# A helical minibinder on the sheet face of an ester cyclase

The binder covers a surface of the ester cyclase formed mostly by β-strands, where aromatic and aliphatic side chains are interspersed with polar and charged ones. It is a 64-residue minibinder that lays two helices, joined by a loop, across this face.

Target sequence: MPLTRNEIIQNLVQIGEQAIVRENNAVLDAYFSPDYTFHGPTGDLDYPGLRSYFAAERAAFSNFTITRSFMVVEGNFIATQTTFSGVFEREFTQSPVGTLPPTGQSFTQNIMNIFRYDEDGRLAEEWVQYDVRDFLRQLGAEGK

Starting binder: SLEPLRSFLKFINKQIQLAQEMIAAAKKDSEVGGEGIEALKKMLQKLQQVQKELEAEIKEEEAK

Predicted complex (target, then binder):
């Protein structure tokens, strides 16, 4: 049975609150396809890779927060603009350039997402774009 | 190196295609509304700008 638009939106909110900001793998496992593929500016991730990336972010960033400025559902796709924010207080091991030491500074990362989900409402594929140079600059990794 | 840039262009092109298809479908979908269509169009414009800049970077690398 296909999910309603509201159910799809609420699932995405739950993923952000329960799985990305908090370490709740039961929620991640329920809402992500095991065949999930993430396509980003620095390469592809599978589901275990995405889970590892979120863990690295939680380990590095205090006050780690996710918000979405809009969510448009059409067919089996969701288009959204997502904002991550936090304070870079501990080592970040999975930046676009590898391990970075903390700066103690706040950051904001705006990303554009399109998700595809399957007939069970699980996230199956994602295309992400963000300004990698701006992200690195905010993390104190300017130049080179 | 050209290969990472071309790979990234491929993903941007797909994301642009998806945004365009969503806009076309949304115009026929009474539940999306004008604000939703406008949000998709703004996303498309931003993606197209990234595409243009990346294509220019690839062309510059090819000339070296």
């Amino acid at each position: 049975m296909p999910l309603t638009r509201n159910e799809i939106i609420q699932n995405l909110v739950q993923i952000g609150e329960q799985a990305i900001v908090r370490e709740n793998n039961a929620v991640l496992d329920a809402y992500f396809s095991p065949d999930y593929t993430f396509h980003g500016p620095t390469g592809d991730l599978d589901y275990p890779g995405l889970r590892s990336y979120f863990a690295a972010e939680r380990a590095a960033f205090s006050n780690f927060t996710i918000t979405r400025s809009f969510m448009v559902v059409e067919g089996n796709f969701i288009a959204t603009q997502t904002t991550f924010s936090g304070v870079f207080e501990r080592e970040f091991t999975q930046s676009p350039v590898g391990t970075l030491p903390p700066t103690g500074q706040s950051f904001t990362q705006n990303i554009m997402n399109i998700f595809r989900y399957d007939e069970d409402g699980r996230l199956a594929e994602e295309w992400v774009q963000y300004d990698v140079r701006d992200f690195l600059r905010q993390l104190g990794a300017e130049g080179k | 190196s050209l290969e990472p840039l071309r790979s990234f262009l491929k993903f941007i092109n797909k994301q642009i295609q998806l945004a365009q298809e969503m806009i076309a479908a949304a115009k026929k979908d009474s539940e999306v509304g004008g604000e939703g269509i406008e949000a998709l169009k703004k996303m498309l414009q931003k993606l197209q700008q990234v595409q243009k800049e990346l294509e220019a970077e690839i062309k510059e690398e090819e000339a070296k």

None of these binders has been made or assayed, so all structures and outcomes are computed predictions. Each step applies mutations to the best design so far and is judged against it. Mutations always belong to the binder, and target residues are labelled as such.

## The loop and the helix faces

Step 1 is D29N+A39W, which, placed in the starting design, seems highly unfavorable to predicted binding. Loop residue D29 forms a salt bridge with target R5, while A39 in helix 2 rests on target F70. Asparagine gives up the charge and tryptophan adds considerable bulk, but the variant cannot be placed reliably, so either could be responsible. The starting design stays.

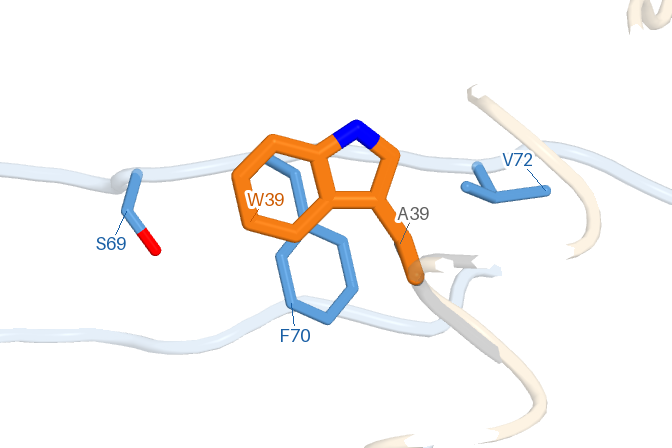
A39W laid onto the earlier pose, with the old side chain gray, the new one orange, and target S69, F70 and V72 blue. Only one of the repeated predictions is pictured each time, with dashes for its possible hydrogen bonds; the description keeps to bonds found in a majority of the models.

In step 2, the F11L+A39F variant, predicted affinity rises sharply. In helix 1, F11 touches only target H39, whereas L11 also meets target G40, P41 and W127. F39 extends beyond target F70 to V72, A79, T80 and Q81, plausibly covering a largely nonpolar patch that alanine cannot reach. Binder Q15 gains a hydrogen bond to the backbone of target V128, and binder M43 leaves target F70. The mutations share the credit, and both are carried forward.

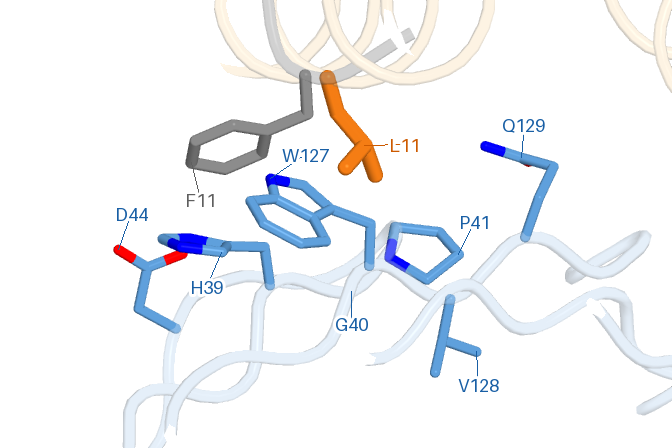
F11L beside target H39, G40, P41 and W127.

## Helix 1 around target W127

Step 3 checks L11Y+K14F+V32H and flags predicted affinity as far down. Before the change, L11 and K14 both lie against target W127, and loop residue V32 only grazes the target. Larger rings may crowd the tryptophan, although there is no dependable bound model to confirm it. The set is dropped.

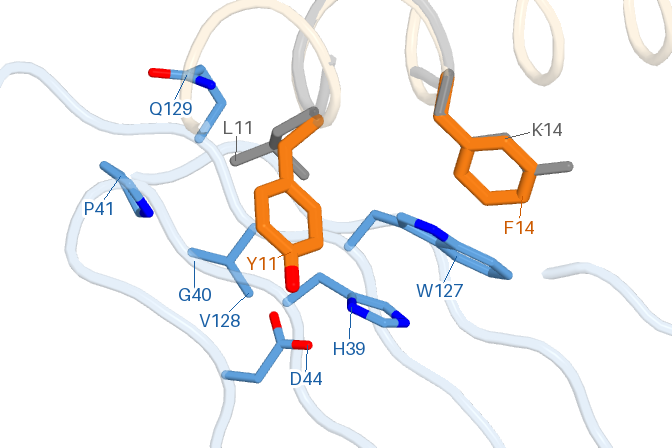
L11Y+K14F laid onto the earlier pose near target H39, P41 and W127.

For step 4, modelling suggests that I12R+L18F severely hinders recognition of the target. I12 normally contacts target Q129, and L18 nestles among target F77, I114 and W127. No convincing complex emerges, perhaps because that hydrophobic cluster lacks room for a ring or because arginine brings a charge into the interface. Neither mutation is kept.

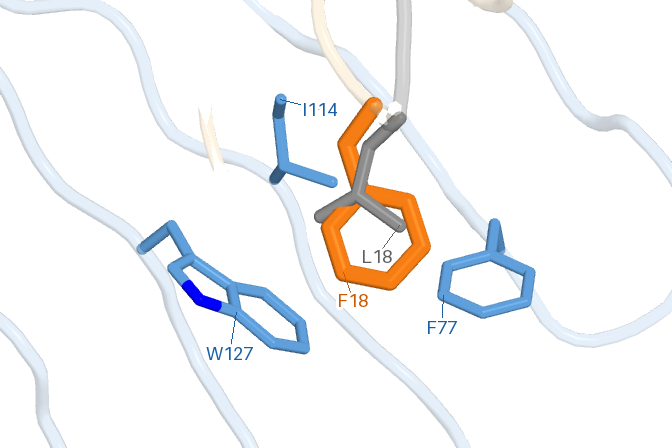
L18F among target F77, I114 and W127.

## The central strands and their margins

Step 5, A25F+D29T+M43F, looks set to hurt predicted binding badly. M43 in helix 2 sits on target A79, T80, M112 and I114, but F43 finds no lasting partner. T29 loses the salt bridge to target R5, while F25 touches target E74 as alanine does. The binder shifts, giving up hydrogen bonds to target Q81 and V128 and the contact of its L47 with target Q129. Flexible methionine may follow the sheet better than a rigid ring, and the step 2 design stands.

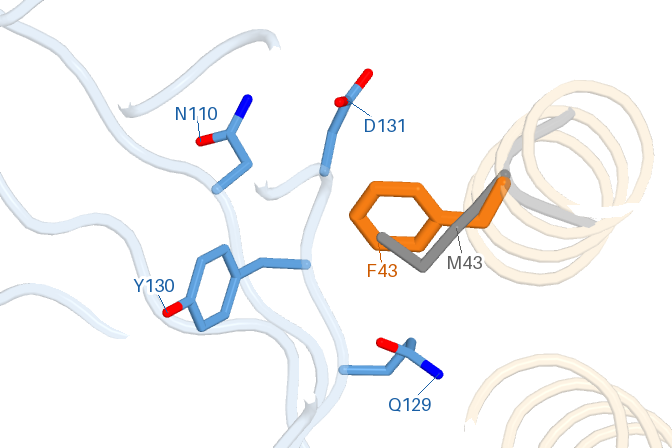
M43F with the old binder laid onto the new pose, near target N110, Q129, Y130 and D131.

Step 6 puts K14I+F39P+L40K into the best design so far, and seems very unfavorable to modelled binding. The original side chains contact target W127, the patch around target F70, and target V72, respectively. Proline tends to disrupt helices and lysine is costly to bury, which could explain why no clear binding mode remains. All are discarded.

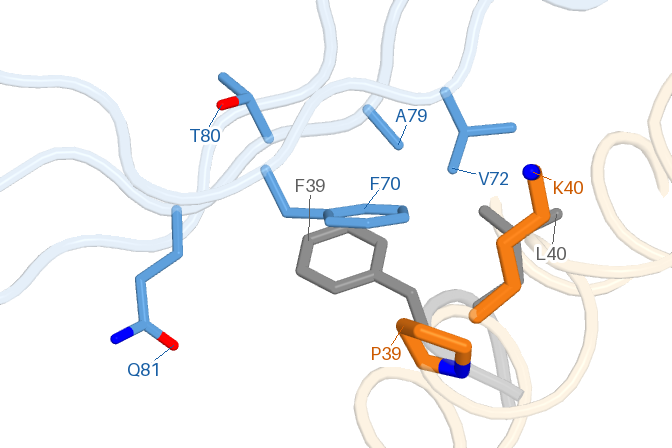
F39P+L40K laid onto the earlier pose over target F70, V72, A79 and Q81.

With Q15M+E35Q+L40F in step 7, computed affinity falls steeply. Q15 hydrogen-bonds to target Q129 and the V128 backbone, a role methionine is poorly equipped for. E35 lies on target F70, and L40 on target V72. The variant's placement is uncertain, so lost polar bonds cannot be separated from added bulk, and it is set aside.

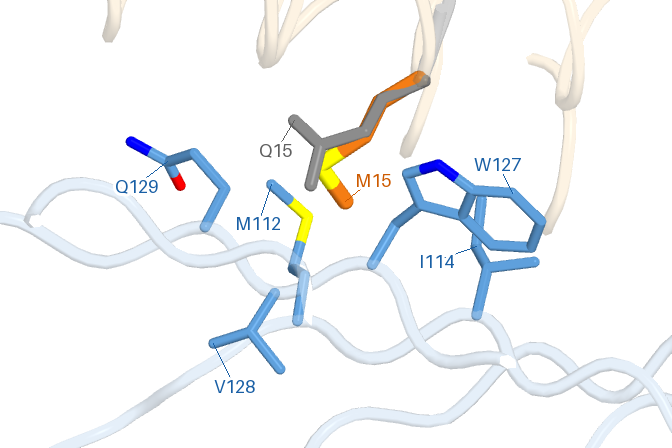
Q15M near target W127, V128 and Q129.

The check on step 8, E31Q+V32K+L40S, shows a large drop in predicted affinity. E31 pairs with target R5, and the mutations neutralize it while adding a positive charge nearby. Serine also removes most of the side chain that covers target V72. Both repulsion and lost packing are plausible, though no reliable pose supports either. Nothing carries forward.

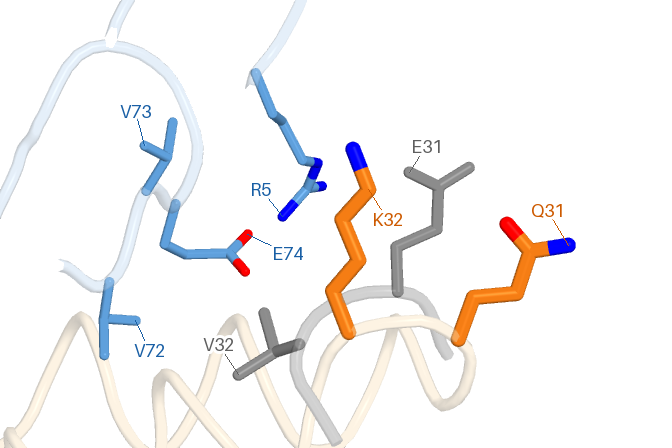
E31Q+V32K laid onto the earlier pose beside target R5, V72 and E74.

In step 9, the model suggests that L18Y+M43G greatly impairs recognition. L18 and M43 converge on target I114 from different helices. Tyrosine brings a hydroxyl into this nonpolar region, while glycine probably leaves a cavity and loosens helix 2. The variant has no well-defined position on the target and is not retained.

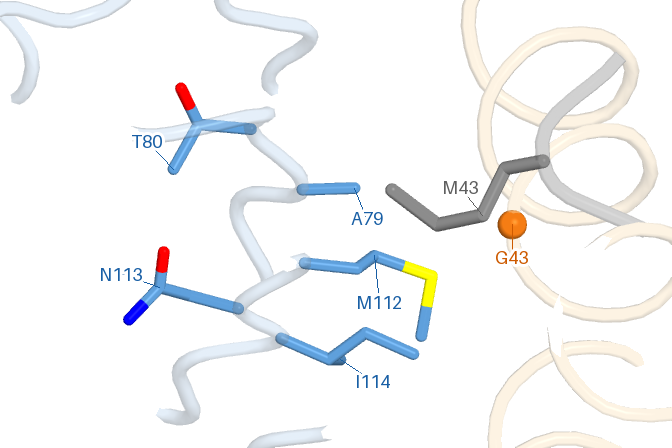
M43G over target A79, T80, M112 and I114.

## The rim and the patch around target F70

Step 10, F8H+A25G+E35Q, appears to help predicted binding. F8 lies against target P41 and Q129, and H8 keeps the proline contact while hydrogen-bonding to the glutamine. G25 largely withdraws from target E74, Q35 stays on target F70, and binder Q15 loses its hydrogen bonds to target V128 and Q129. A polar ring may suit this edge of the site, although its effect is not isolated. This becomes the best design so far.

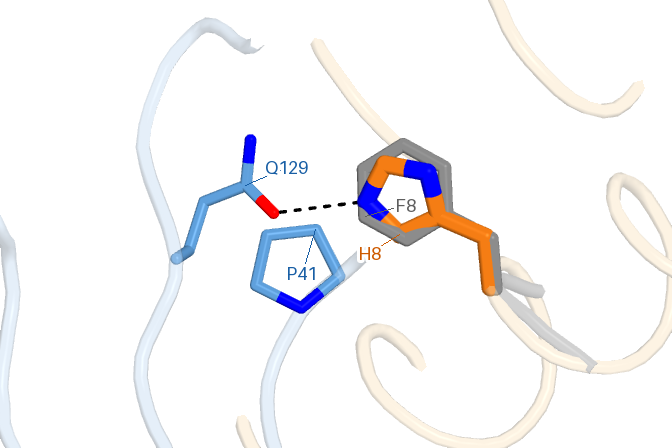
F8H beside target P41 and Q129.

Added to that design in step 11, Q15F+M22A+F39L seems strongly unfavorable to predicted binding. Q15 leans on target W127, M22 spans target E74, F77, I78 and A79, and F39 covers the patch around target F70. The set may crowd the first site while underfilling the others, but it yields no trustworthy complex and is dropped.

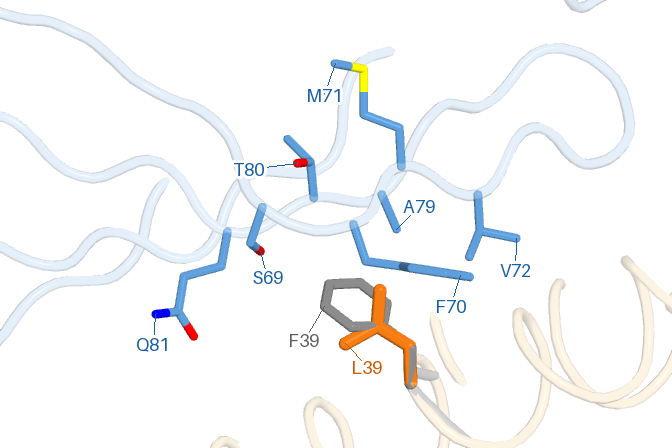
F39L laid onto the earlier pose near target F70, V72, A79 and Q81.

For K14L+V32E+Q35W, step 12, expected affinity falls a long way. L14 still contacts target W127, and W35 still contacts target F70. E32 stays on target V72 and forms a salt bridge with target R5, while binder D29 loses its own bridge and its contact with target E74. The new acid thus seems to replace an existing interaction, though this hardly explains so large a loss. The step 10 design stays.

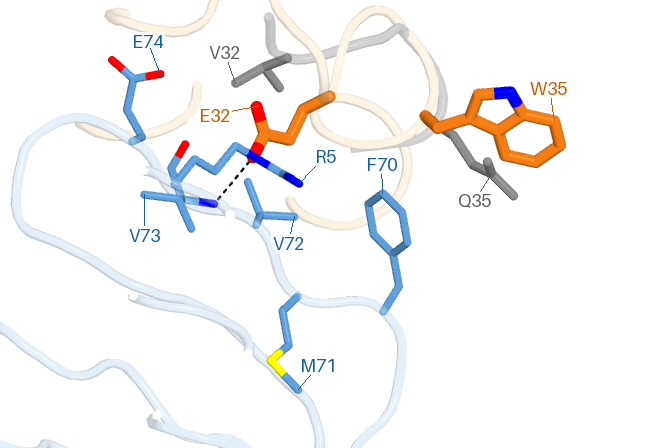
V32E+Q35W near target R5, F70, V72 and E74.

Step 13 checks M22A+F39D, and predicted affinity is down. A22 retains only a glancing contact with target E74. D39 reaches just target F70, which binder M43 now touches and binder Q35 leaves. Reduced hydrophobic coverage is the likely cost, and the pair is not kept. The milder loss than in step 11, which shares M22A, casts suspicion on Q15F there, although position 39 also differs.

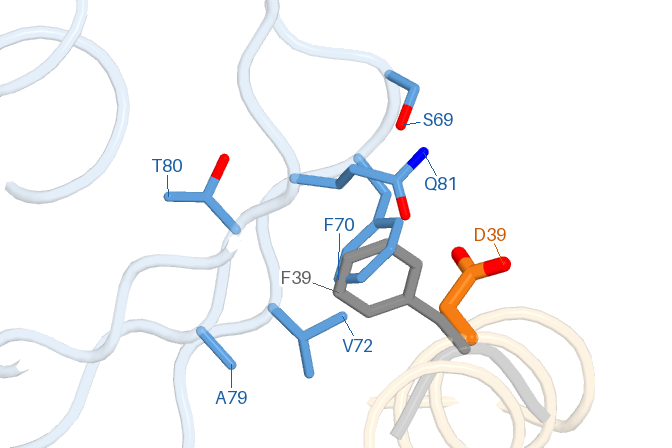
F39D over target F70, V72, A79, T80 and Q81.

## Polar partners and neighbouring aromatics

Modelling of step 14 suggests that I12H+E31Q greatly weakens recognition. H12 preserves the contact with target Q129 and adds a hydrogen bond, while Q31 remains against target R5 without the salt bridge. The lost charge pair is a reasonable suspect, consistent with step 8, but histidine may also fit less well than isoleucine. Both mutations are set aside.

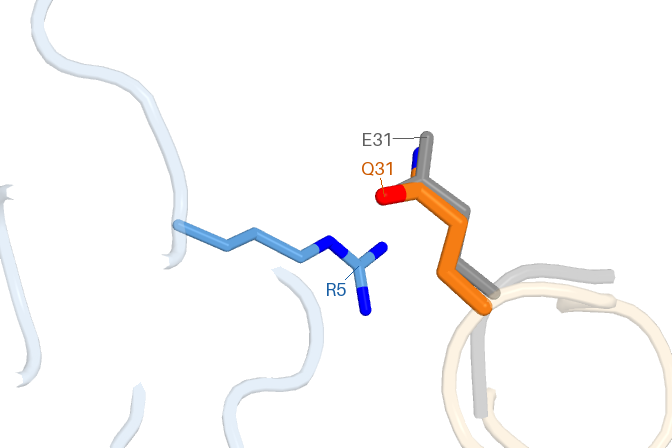
E31Q beside target R5.

Step 15, G25Y+F39S, appears very damaging to predicted binding. G25 scarcely reaches target E74, and tyrosine demands much more room there. Serine, meanwhile, is too short to match the reach of F39 from target F70 to Q81. With no credible bound arrangement these remain inferences, and the best design so far is unchanged.

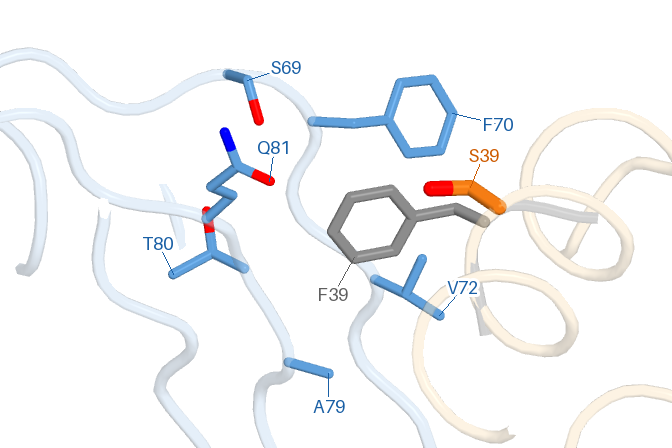
F39S laid onto the earlier pose near target F70, V72 and Q81.

In step 16, L11F+K46R seems unfavorable to computed binding. Compared with leucine, F11 gains target V128 and Q129 but loses target P41. R46 keeps the contact with target M112 and hydrogen-bonds to target Q81, while binder Q15 picks up target I114 and a bond to the target M112 backbone. These added contacts do not explain the decline. The result fits a preference for leucine at position 11, as step 2 does, but neither isolates it. L11 and K46 remain.

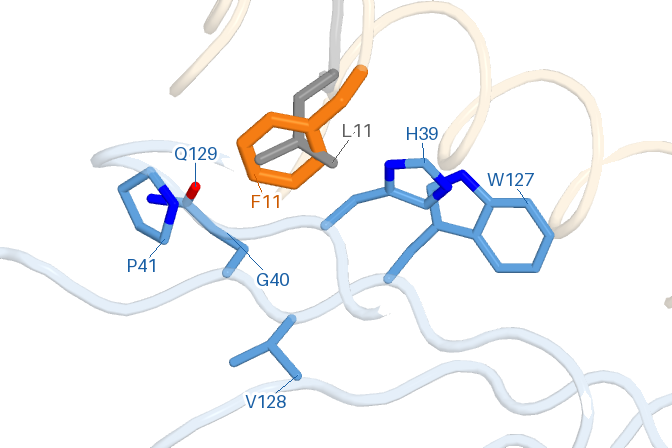
L11F among target H39, P41, W127, V128 and Q129.

For the D29L+E57A variant in step 17, predicted affinity drops sharply. D29 in the loop pairs with target R5, and E57 near the end of helix 2 pairs with target R133. Neither replacement can form a salt bridge, which may be why the model cannot settle on a pose. The variant is discarded.

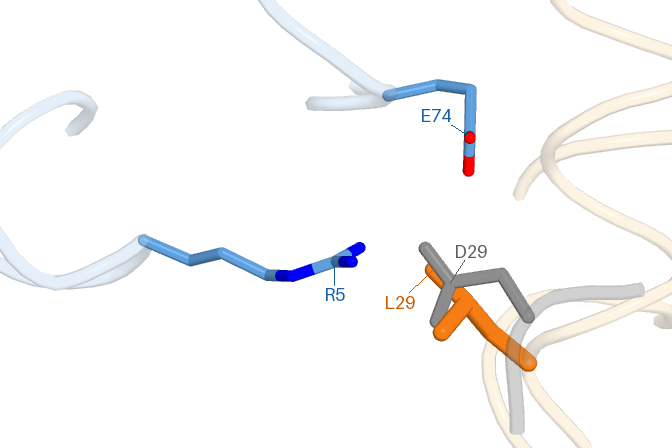
D29L laid onto the earlier pose beside target R5 and E74.

## The whole interface

The best design overall comes from step 10. It carries F8H+F11L+A25G+E35Q+A39F and is predicted to bind far better than the start, with a confidently modelled interface.

Final binder: SLEPLRSHLKLINKQIQLAQEMIAGAKKDSEVGGQGIEFLKKMLQKLQQVQKELEAEIKEEEAK

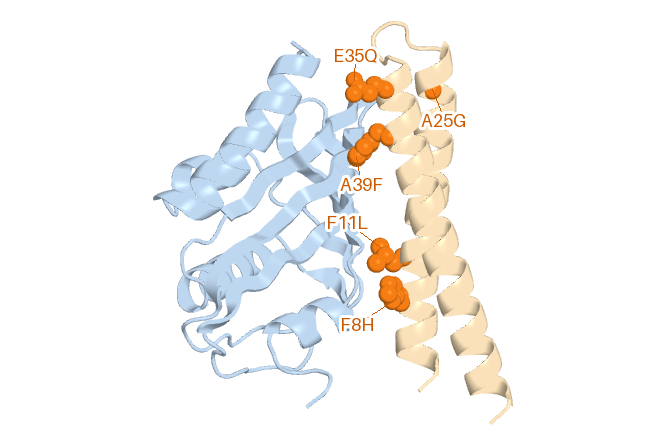
The final complex, with the target pale blue, the binder pale orange and the side chains that differ from the start as orange spheres.

The predictions favor a closely fitted hydrophobic centre, although every preference is inferred from mutations made in groups. On helix 2, that means phenylalanine at 39 over target F70, V72 and A79, supported by leucine at 40 and flexible methionine at 43. On helix 1, it means leucines at 11 and 18 around target W127, and methionine at 22 reaching target F77.

Around that centre, they favor polar partners: acids at binder positions 29 and 31 for target R5, an acid at 57 for target R133, histidine at 8 for target Q129, and glutamine at 15 beside target W127. They argue against neutralizing those acids, shrinking or charging the central hydrophobic residues, and putting proline in helix 2. Extra bulk also calls for care, since aromatic rings at binder positions 14, 15, 18, 25, 35, 40 and 43 appear only in variants predicted to bind much more weakly.